Biochemist: The target is an FHA domain-containing protein from Polyangiaceae: MAPRCIVEIRGGKLTGTKAVLDPGRTLRVGRSDLADLVVPHDAQLSAPHFELTWDGARCTLRDLRSLTGTRLDGAAVAALHEAEVQHGAWIQAGHTDFMVYVEGHTPPPADAGDDDDDEELDEEERRARVARRAAAERALAALRDEAAVAPLYVVLDAARDDRILELLRESVERHQSLYEGQPAEPLDEVAPYLAGPMAPDSRLLERLVREGWGRRWGIFCTSEEKFAEVRRHFRRFLMAELEDELDRVYFRFYDPRVMSTFLPVCSVSQLDELTRQLTRILCEDRQGRLLSMGRNAGAGS

The starting design is a 76-residue minibinder: MSEAARLFPPGLYEELKRVLRKYVSNEKNVKNIADAVFEIFVDQGYTEDDDMEELIEKVKEKGLNFLIYKFLGLKS

Predicted complex (target, then binder):
Amino acid sequence: MAPRCIVEIRGGKLTGTKAVLDPGRTLRVGRSDLADLVVPHDAQLSAPHFELTWDGARCTLRDLRSLTGTRLDGAAVAALHEAEVQHGAWIQAGHTDFMVYVEGHTPPPADAGDDDDDEELDEEERRARVARRAAAERALAALRDEAAVAPLYVVLDAARDDRILELLRESVERHQSLYEGQPAEPLDEVAPYLAGPMAPDSRLLERLVREGWGRRWGIFCTSEEKFAEVRRHFRRFLMAELEDELDRVYFRFYDPRVMSTFLPVCSVSQLDELTRQLTRILCEDRQGRLLSMGRNAGAGS
Amino acid sequence: MSEAARLFPPGLYEELKRVLRKYVSNEKNVKNIADAVFEIFVDQGYTEDDDMEELIEKVKEKGLNFLIYKFLGLKS
């Protein structure tokens, strides 16, 4: 229940790697195994370079006499002096960027949560909100059950809602764009992201479903493969390779309308290809129900 | 008929469904596919009749696997 502090690596082959600090912990960052968060390919990082301390409310940064220095939000930090680090802070050390976030820092938007303004809506709108919330609770329960039996991942369309990247950044789960890209690209804000794995009690899972169910935020899957393999799997389907004049229309497998519509009409061989590295695909259908399809689910039928 | 289909000439939605029935026997699936196609075209701003007519012609020529390839990225 107490918030954790999250340190995310931006850029290079460790992009999306997160270190998590429980209250009362100190995290050393550097090039070698003398640090807790290790960036071994950055020759400009000192063996330990800096440390972060999280007390459950405040995060502080201390440069450990690094050879190349540490910057916090663009300003150099004096060696061995404490600097307070705010949520969303940017730390530069060597050739590596680190972002610092507090778990669950930004509350849900008022119109997306369980606020008390239901009486201001007309009757039809109130019924729709209640129905969506009920569908979300049923879906959350089902997705928690799936996460208990296999690692659960999600592919999210960041273009659907600015809240999506906000949630990803404030969560302990790994997330990474499916695009092959340079850090800080404009497309990062509209890219599809893989996130996970999510445990049954994941705060990210809870927020994605309670805030996003029925809003076409993305699709879920389970897989025994590691994050990188699941990401590689979905990257295979990112762009339809077509030689005709419809190539300007982008059909996206991670749109639940696409997945829920076409899963029921896939051949066995098409479903096998889609699920080759996965155990199950799960998404909302047009009525807000959870549609689920397993690689082996139809074997007996 | 979905709201998106109203942005096109009235016959195109029914024509797509007629073509889909050659490949999809479940009428619920026919409707869902047609709705999804029209909604996605509108969401992406492709409301010209030519774009939808081209899609329908591709489905006539290549069948359901064209849509599965186009929407999911699966090779037939």
């Amino acid at each position: 229940m107490a918030p954790r502090c999250i340190v995310e690596i931006r850029g290079g082959k460790l992009t999306g790697t997160k270190a998590v600090l429980d209250p009362g912990r100190t995290l050393r960052v550097g090039r070698s195994d003398l640090a807790d968060l290790v960036v071994p390919h950055d020759a400009q990082l000192s063996a330990p370079h800096f440390e972060l301390t999280w007390d459950g409310a405040r995060c502080t940064l201390r440069d450990l006499r690094s050879l190349t220095g540490t910057r916090l939000d663009g300003a150099a930090v004096a060696a061995l002096h404490e600097a307070e680090v705010q949520h969303g802070a940017w730390i530069q050390a060597g050739h590596t960027d680190f972002m610092v976030y507090v778990e669950g820092h930004t509350p849900p938007p008022a119109d997306a949560g369980d606020d008390d303004d239901d009486e201001e809506l007309d009757e039809e709108e109130r019924r729709a909100r209640v129905a969506r919330r009920a569908a979300a609770e049923r879906a959350l329960a089902a997705l928690r059950d799936e996460a208990a039996v296999a690692p659960l991942y999600v592919v999210l369309d960041a273009a659907r809602d600015d809240r999506i990247l906000e949630l990803l950044r404030e969560s302990v789960e790994r997330h990474q764009s499916l695009y092959e890209g340079q850090p800080a690209e404009p497309l990062d804000e509209v890219a599809p992201y893989l996130a996970g794995p999510m445990a049954p009690d994941s705060r990210l899972l809870e927020r994605l479903v309670r805030e996003g169910w029925g809003r076409r935020w993305g699709i879920f899957c389970t897989s025994e493969e590691k994050f990188a393999e699941v990401r590689r799997h979905f990257r295979r389907f990112l762009m339809a390779e077509l030689e005709d004049e419809l190539d300007r229309v982008y059909f996206r497998f991670y749109d639940p309308r696409v997945m829920s519509t076409f899963l029921p009409v896939c051949s066995v061989s098409q479903l096998d290809e889609l699920t080759r590295q996965l155990t199950r695909i799960l998404c909302e259908d047009r009525q807000g129900r959870l549609l689920s399809m397993g690689r082996n689910a139809g074997a007996g039928s | 008929m979905s709201e998106a289909a109203r942005l096109f000439p009235p016959g195109l939605y029914e024509e797509l469904k007629r073509v889909l029935r050659k490949y999809v026997s479940n009428e619920k699936n026919v409707k869902n596919i047609a709705d999804a196609v029209f909604e996605i075209f509108v969401d992406q701003g492709y409301t010209e009749d030519d774009d939808m007519e081209e899609l329908i012609e591709k489905v006539k020529e290549k069948g359901l696997n064209f849509l599965i390839y186009k929407f999911l990225g699966l090779k037939s």

How does it sit?

Structural biologist: All structures and outcomes here are computed, with no experiment behind them. The binder's helices 3 and 5 cover a hydrophobic patch around target F251, V258, F262 and V265. Binder E39 and D43 form salt bridges with target arginines, while helix 4 lies against the target loop carrying L246 and R248.

Biochemist: Is the D43E+L74I variant a poorer binder than the starting design?

Structural biologist: No, it is predicted to be better, and both mutations are carried forward. In helix 3, binder E43 keeps the salt bridge to target R257 and trades R216 for R160, though it approaches the like-charged D255. Binder I74, in the terminal loop, touches target F237, Q270, E273 and L274, as leucine does. This step alone cannot apportion the credit.

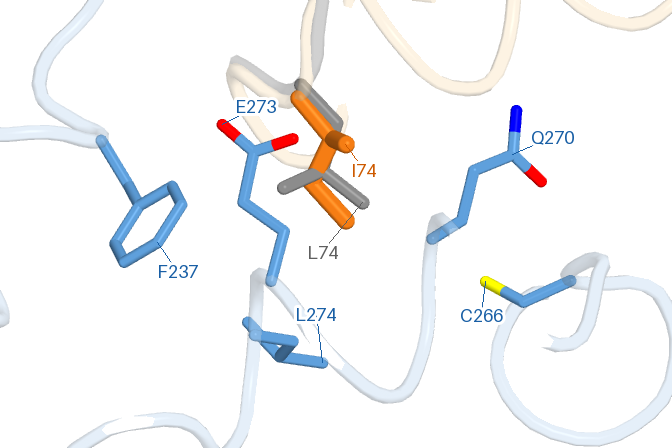
L74I beside target F237, Q270, E273 and L274, with the old side chain gray, the new one orange and target residues blue. In every panel, a dashed line is a polar contact in that particular model; a bond that most other predictions lack is treated as absent in the text.

Biochemist: Would L67V+I68L bind less well than the best design so far?

Structural biologist: Yes, far less well, by prediction. In helix 5, the shorter V67 loses target F262, while binder residue 68 shifts from target C266 and Q270 to F262 and V265. Binder I33 and F71 also lose target F262, suggesting that the pair unsettles the packing around that ring.

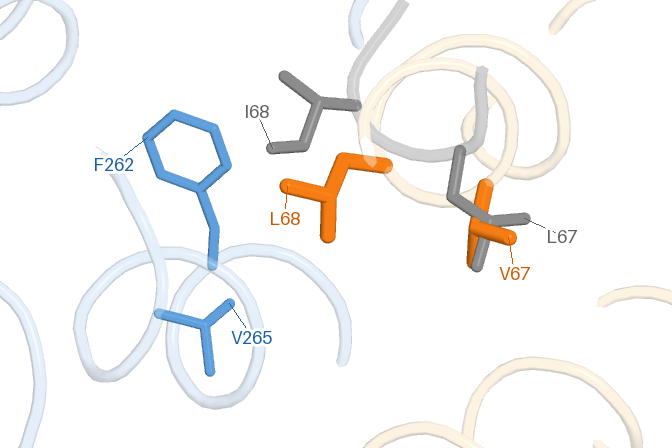
L67V+I68L near target F262 and V265, with the old binder laid onto the new pose.

Biochemist: Judge D50N+L64Y: does binding drop?

Structural biologist: Yes, predicted binding drops. Binder residue 50 has no stable target contact in either form, and Y64 meets target V265 as leucine does. However, binder L67 loses target F262, I68 moves from target C266 to F262, and binder K70 loses its hydrogen bond to the target's L246 backbone. Helix 5 may be sitting differently.

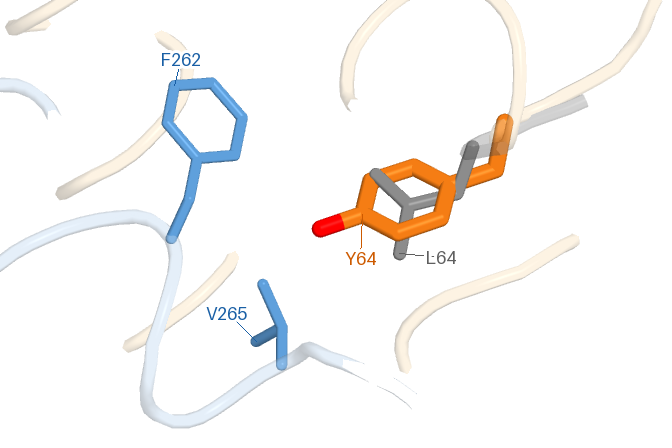
L64Y beside target F262 and V265.

Biochemist: Could you help me understand how L64I affects recognition of the target?

Structural biologist: Predicted recognition looks essentially the same, so L64 stays. Isoleucine at this helix 5 position gives up steady contact with target V265, which suggests that this particular contact contributes little.

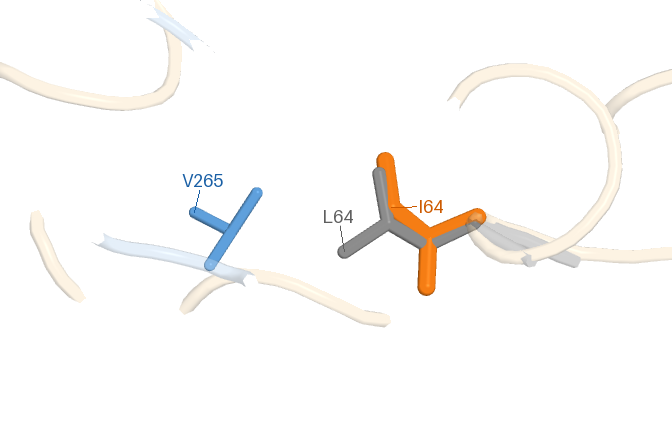
L64I beside target V265.

Biochemist: Is E39R+E43D predicted to strengthen or weaken binding?

Structural biologist: It is predicted to weaken it greatly. Beforehand, binder E39 pairs with target R257 and R286, and binder E43 with target R160 and R257. The variant cannot be placed reliably, so its contacts are unknown. Repulsion between the new arginine and the target's arginines is a plausible cause.

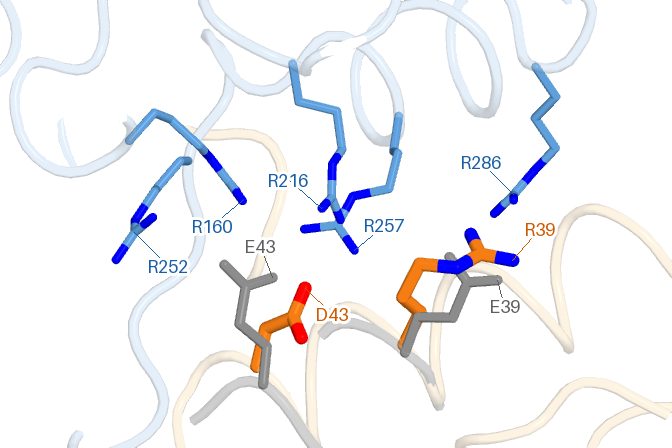
E39R+E43D laid onto the earlier design's pose, near target R160, R216, R257 and R286.

Biochemist: Is K75F a poorer binder than the best design so far?

Structural biologist: Yes, it is predicted to be poorer. Lysine and phenylalanine alike only graze target E273 from the binder's terminal loop, so the contacts don't explain the loss.

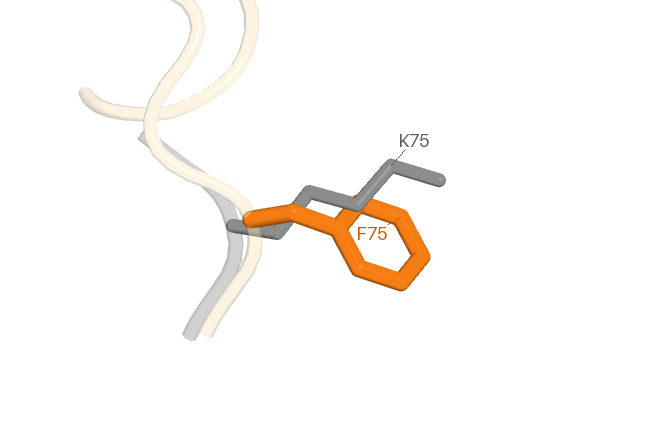
K75F, with no target residue close enough to be drawn.

Biochemist: Would E39D+F66Y bind less well?

Structural biologist: No, it is expected to bind about as well, and neither mutation is kept. The shorter binder D39 holds target R286 but loses R257. In helix 5, residue 66 exchanges packing against target L246 for a hydrogen bond to D244. These changes could each be minor, or could offset one another.

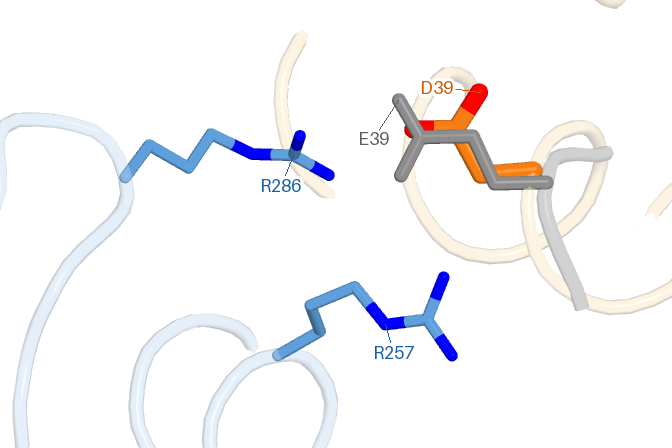
E39D beside target R257 and R286.

Biochemist: Judge E43D alone: does binding drop?

Structural biologist: No, predicted binding holds steady, and E43 stays. Aspartate pairs with target R216 and R257 rather than R160 and R257, while binder I40 and F41 lose target F251. Since either acid serves, I infer that L74I supplies most of the first step's gain, and that E39R is the likely trouble in E39R+E43D.

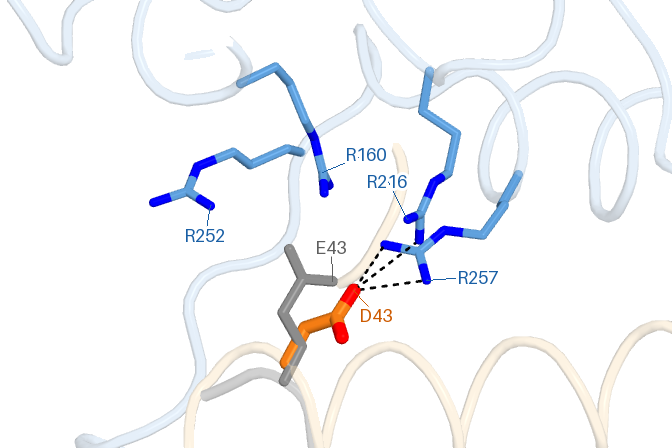
E43D among target R160, R216, R252 and R257.

Biochemist: I wonder what A36L does to recognition.

Structural biologist: Predicted recognition improves, and A36L joins the best design so far. From helix 3, alanine reaches only target T261, whereas leucine also meets R257, V258 and F262. Binder I68 gains target F262, though binder I40 loses target F251. The larger hydrophobic side chain probably fills space that alanine leaves empty against the target helix.

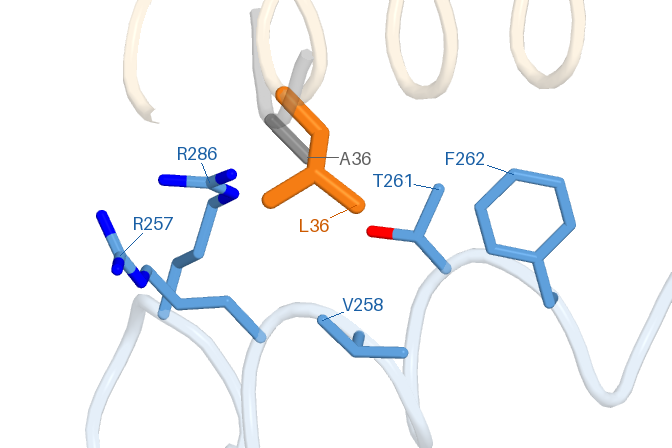
A36L beside target R257, V258, T261 and F262.

Biochemist: Is Y46F predicted to strengthen or weaken binding?

Structural biologist: Neither; predicted binding stays about the same, and Y46 remains. Without its hydroxyl, this binder loop residue loses the hydrogen bond to the target's R248 backbone, but its ring still rests against R248 and V249. Binder I40 also regains target F251. The hydrogen bond seems dispensable.

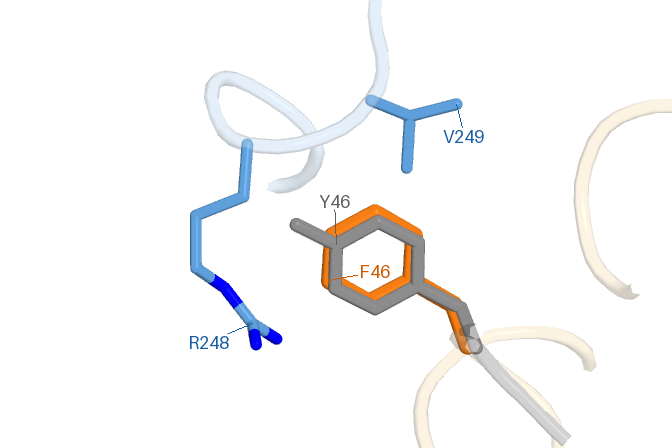
Y46F beside target R248 and V249.

Biochemist: Is L36W+F71M a poorer binder than the best design so far?

Structural biologist: Yes, far poorer in the prediction. Binder W36 loses target T261 and extends to R216 and D255. In helix 5, M71 retains phenylalanine's contacts with target F251, V258 and F262, and the backbone hydrogen bond with F253. Tryptophan may be too bulky, or methionine may fit the aromatic patch less well; this step cannot separate them.

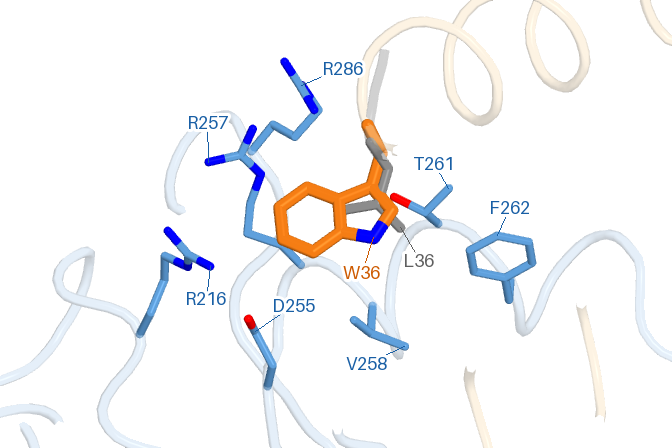
L36W among target R216, D255, R257, V258, T261 and F262.

Biochemist: Would N29Q bind less well?

Structural biologist: No, about as well, as modelled, so N29 stays. Either amide lies against target V265 from helix 3, and the extra length finds no new partner.

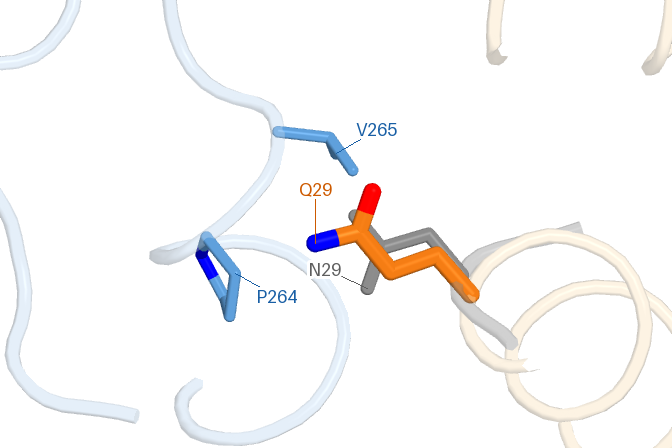
N29Q beside target P264 and V265.

Biochemist: Judge Y46F+L67Y: does binding drop?

Structural biologist: Yes, predicted binding drops sharply. Binder Y67 loses target F262 and only brushes V249, while binder F46 retains just target R248. The salt bridge from binder D51 to target R248 disappears too. Because Y46F alone is tolerated, L67Y is the likelier cause, perhaps because a large ring with a polar tip cannot occupy leucine's place.

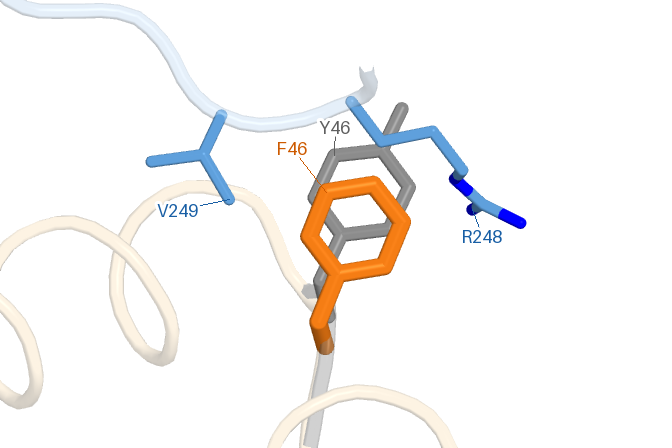
Y46F near target R248 and V249.

Biochemist: Could you explain the effect of N65S on recognition?

Structural biologist: Computed recognition is essentially unchanged, and N65 stays. Asparagine in helix 5 forms a hydrogen bond with target Q270, which the shorter serine scarcely reaches. That bond may be worth little more than the bonds to water it replaces.

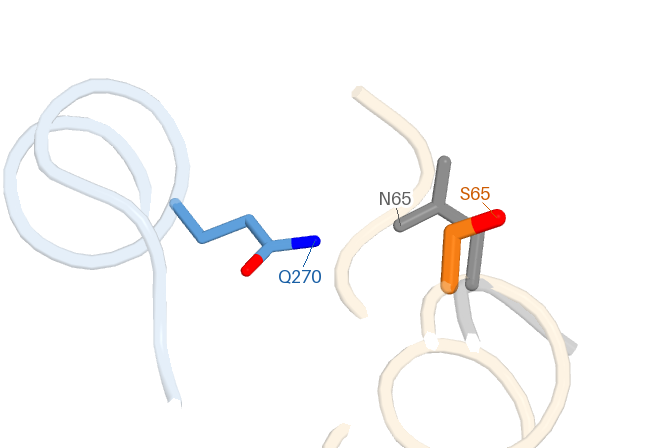
N65S beside target Q270.

Biochemist: Is L36I predicted to strengthen or weaken binding?

Structural biologist: Neither; predicted binding is about the same, so L36 remains. Isoleucine meets target R257, V258, T261 and F262 just as leucine does, suggesting that size and hydrophobicity matter more here than branching.

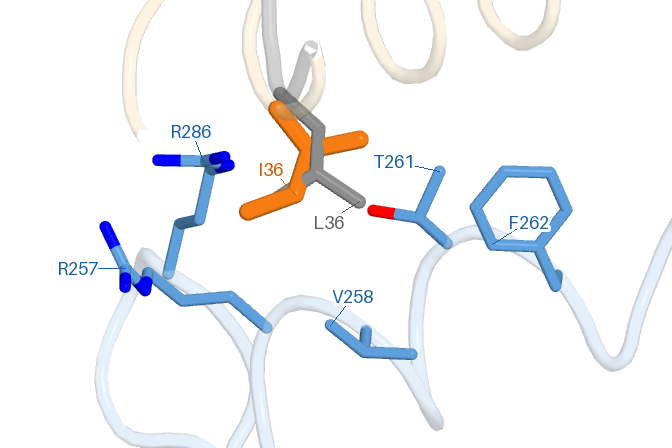
L36I beside target R257, V258, T261 and F262.

Biochemist: Is I40V a poorer binder than the best design so far?

Structural biologist: No, it is predicted to be equivalent, and I40 stays. Isoleucine in helix 3 only skims target V249, Y250, R257 and V258, while valine settles against F251. Binder L72 gains target V258 and binder Q44 loses target V249, apparently an even trade.

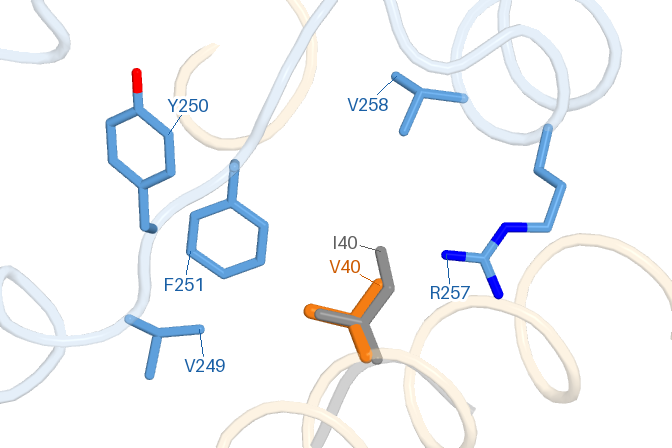
I40V among target V249, Y250, F251, R257 and V258.

Biochemist: Which design is best overall?

Structural biologist: The one carrying A36L+D43E+L74I, which has a confidently modelled interface and is predicted to bind far better than the start: MSEAARLFPPGLYEELKRVLRKYVSNEKNVKNIADLVFEIFVEQGYTEDDDMEELIEKVKEKGLNFLIYKFLGIKS

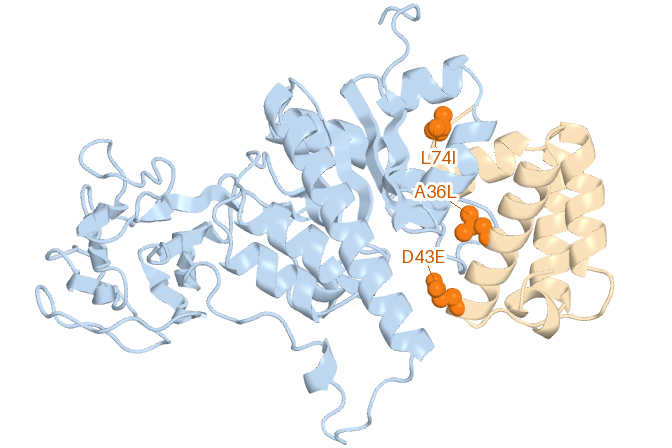
The final complex, with the target pale blue, the binder pale orange and the A36L+D43E+L74I side chains as orange spheres.

Biochemist: So what does this target want from a binder?

Structural biologist: The predictions favor close hydrophobic packing around target F251, V258 and F262. That means leucine or isoleucine at binder position 36, with L67, I68 and F71 retained, although those three are only changed in paired mutations. Binder I33 and L72 also line this patch but are untested. Isoleucine seems preferred at binder 74, against target F237 and L274. Binder 39 and 43 suit acids of either length, facing the target's arginines.

Conservative changes are tolerated at binder 29, 40, 46, 64 and 65. The predictions argue against K75F and the pairs D50N+L64Y and L36W+F71M, and, by inference, against a positive charge at binder 39 or any replacement of L67 that gives up target F262.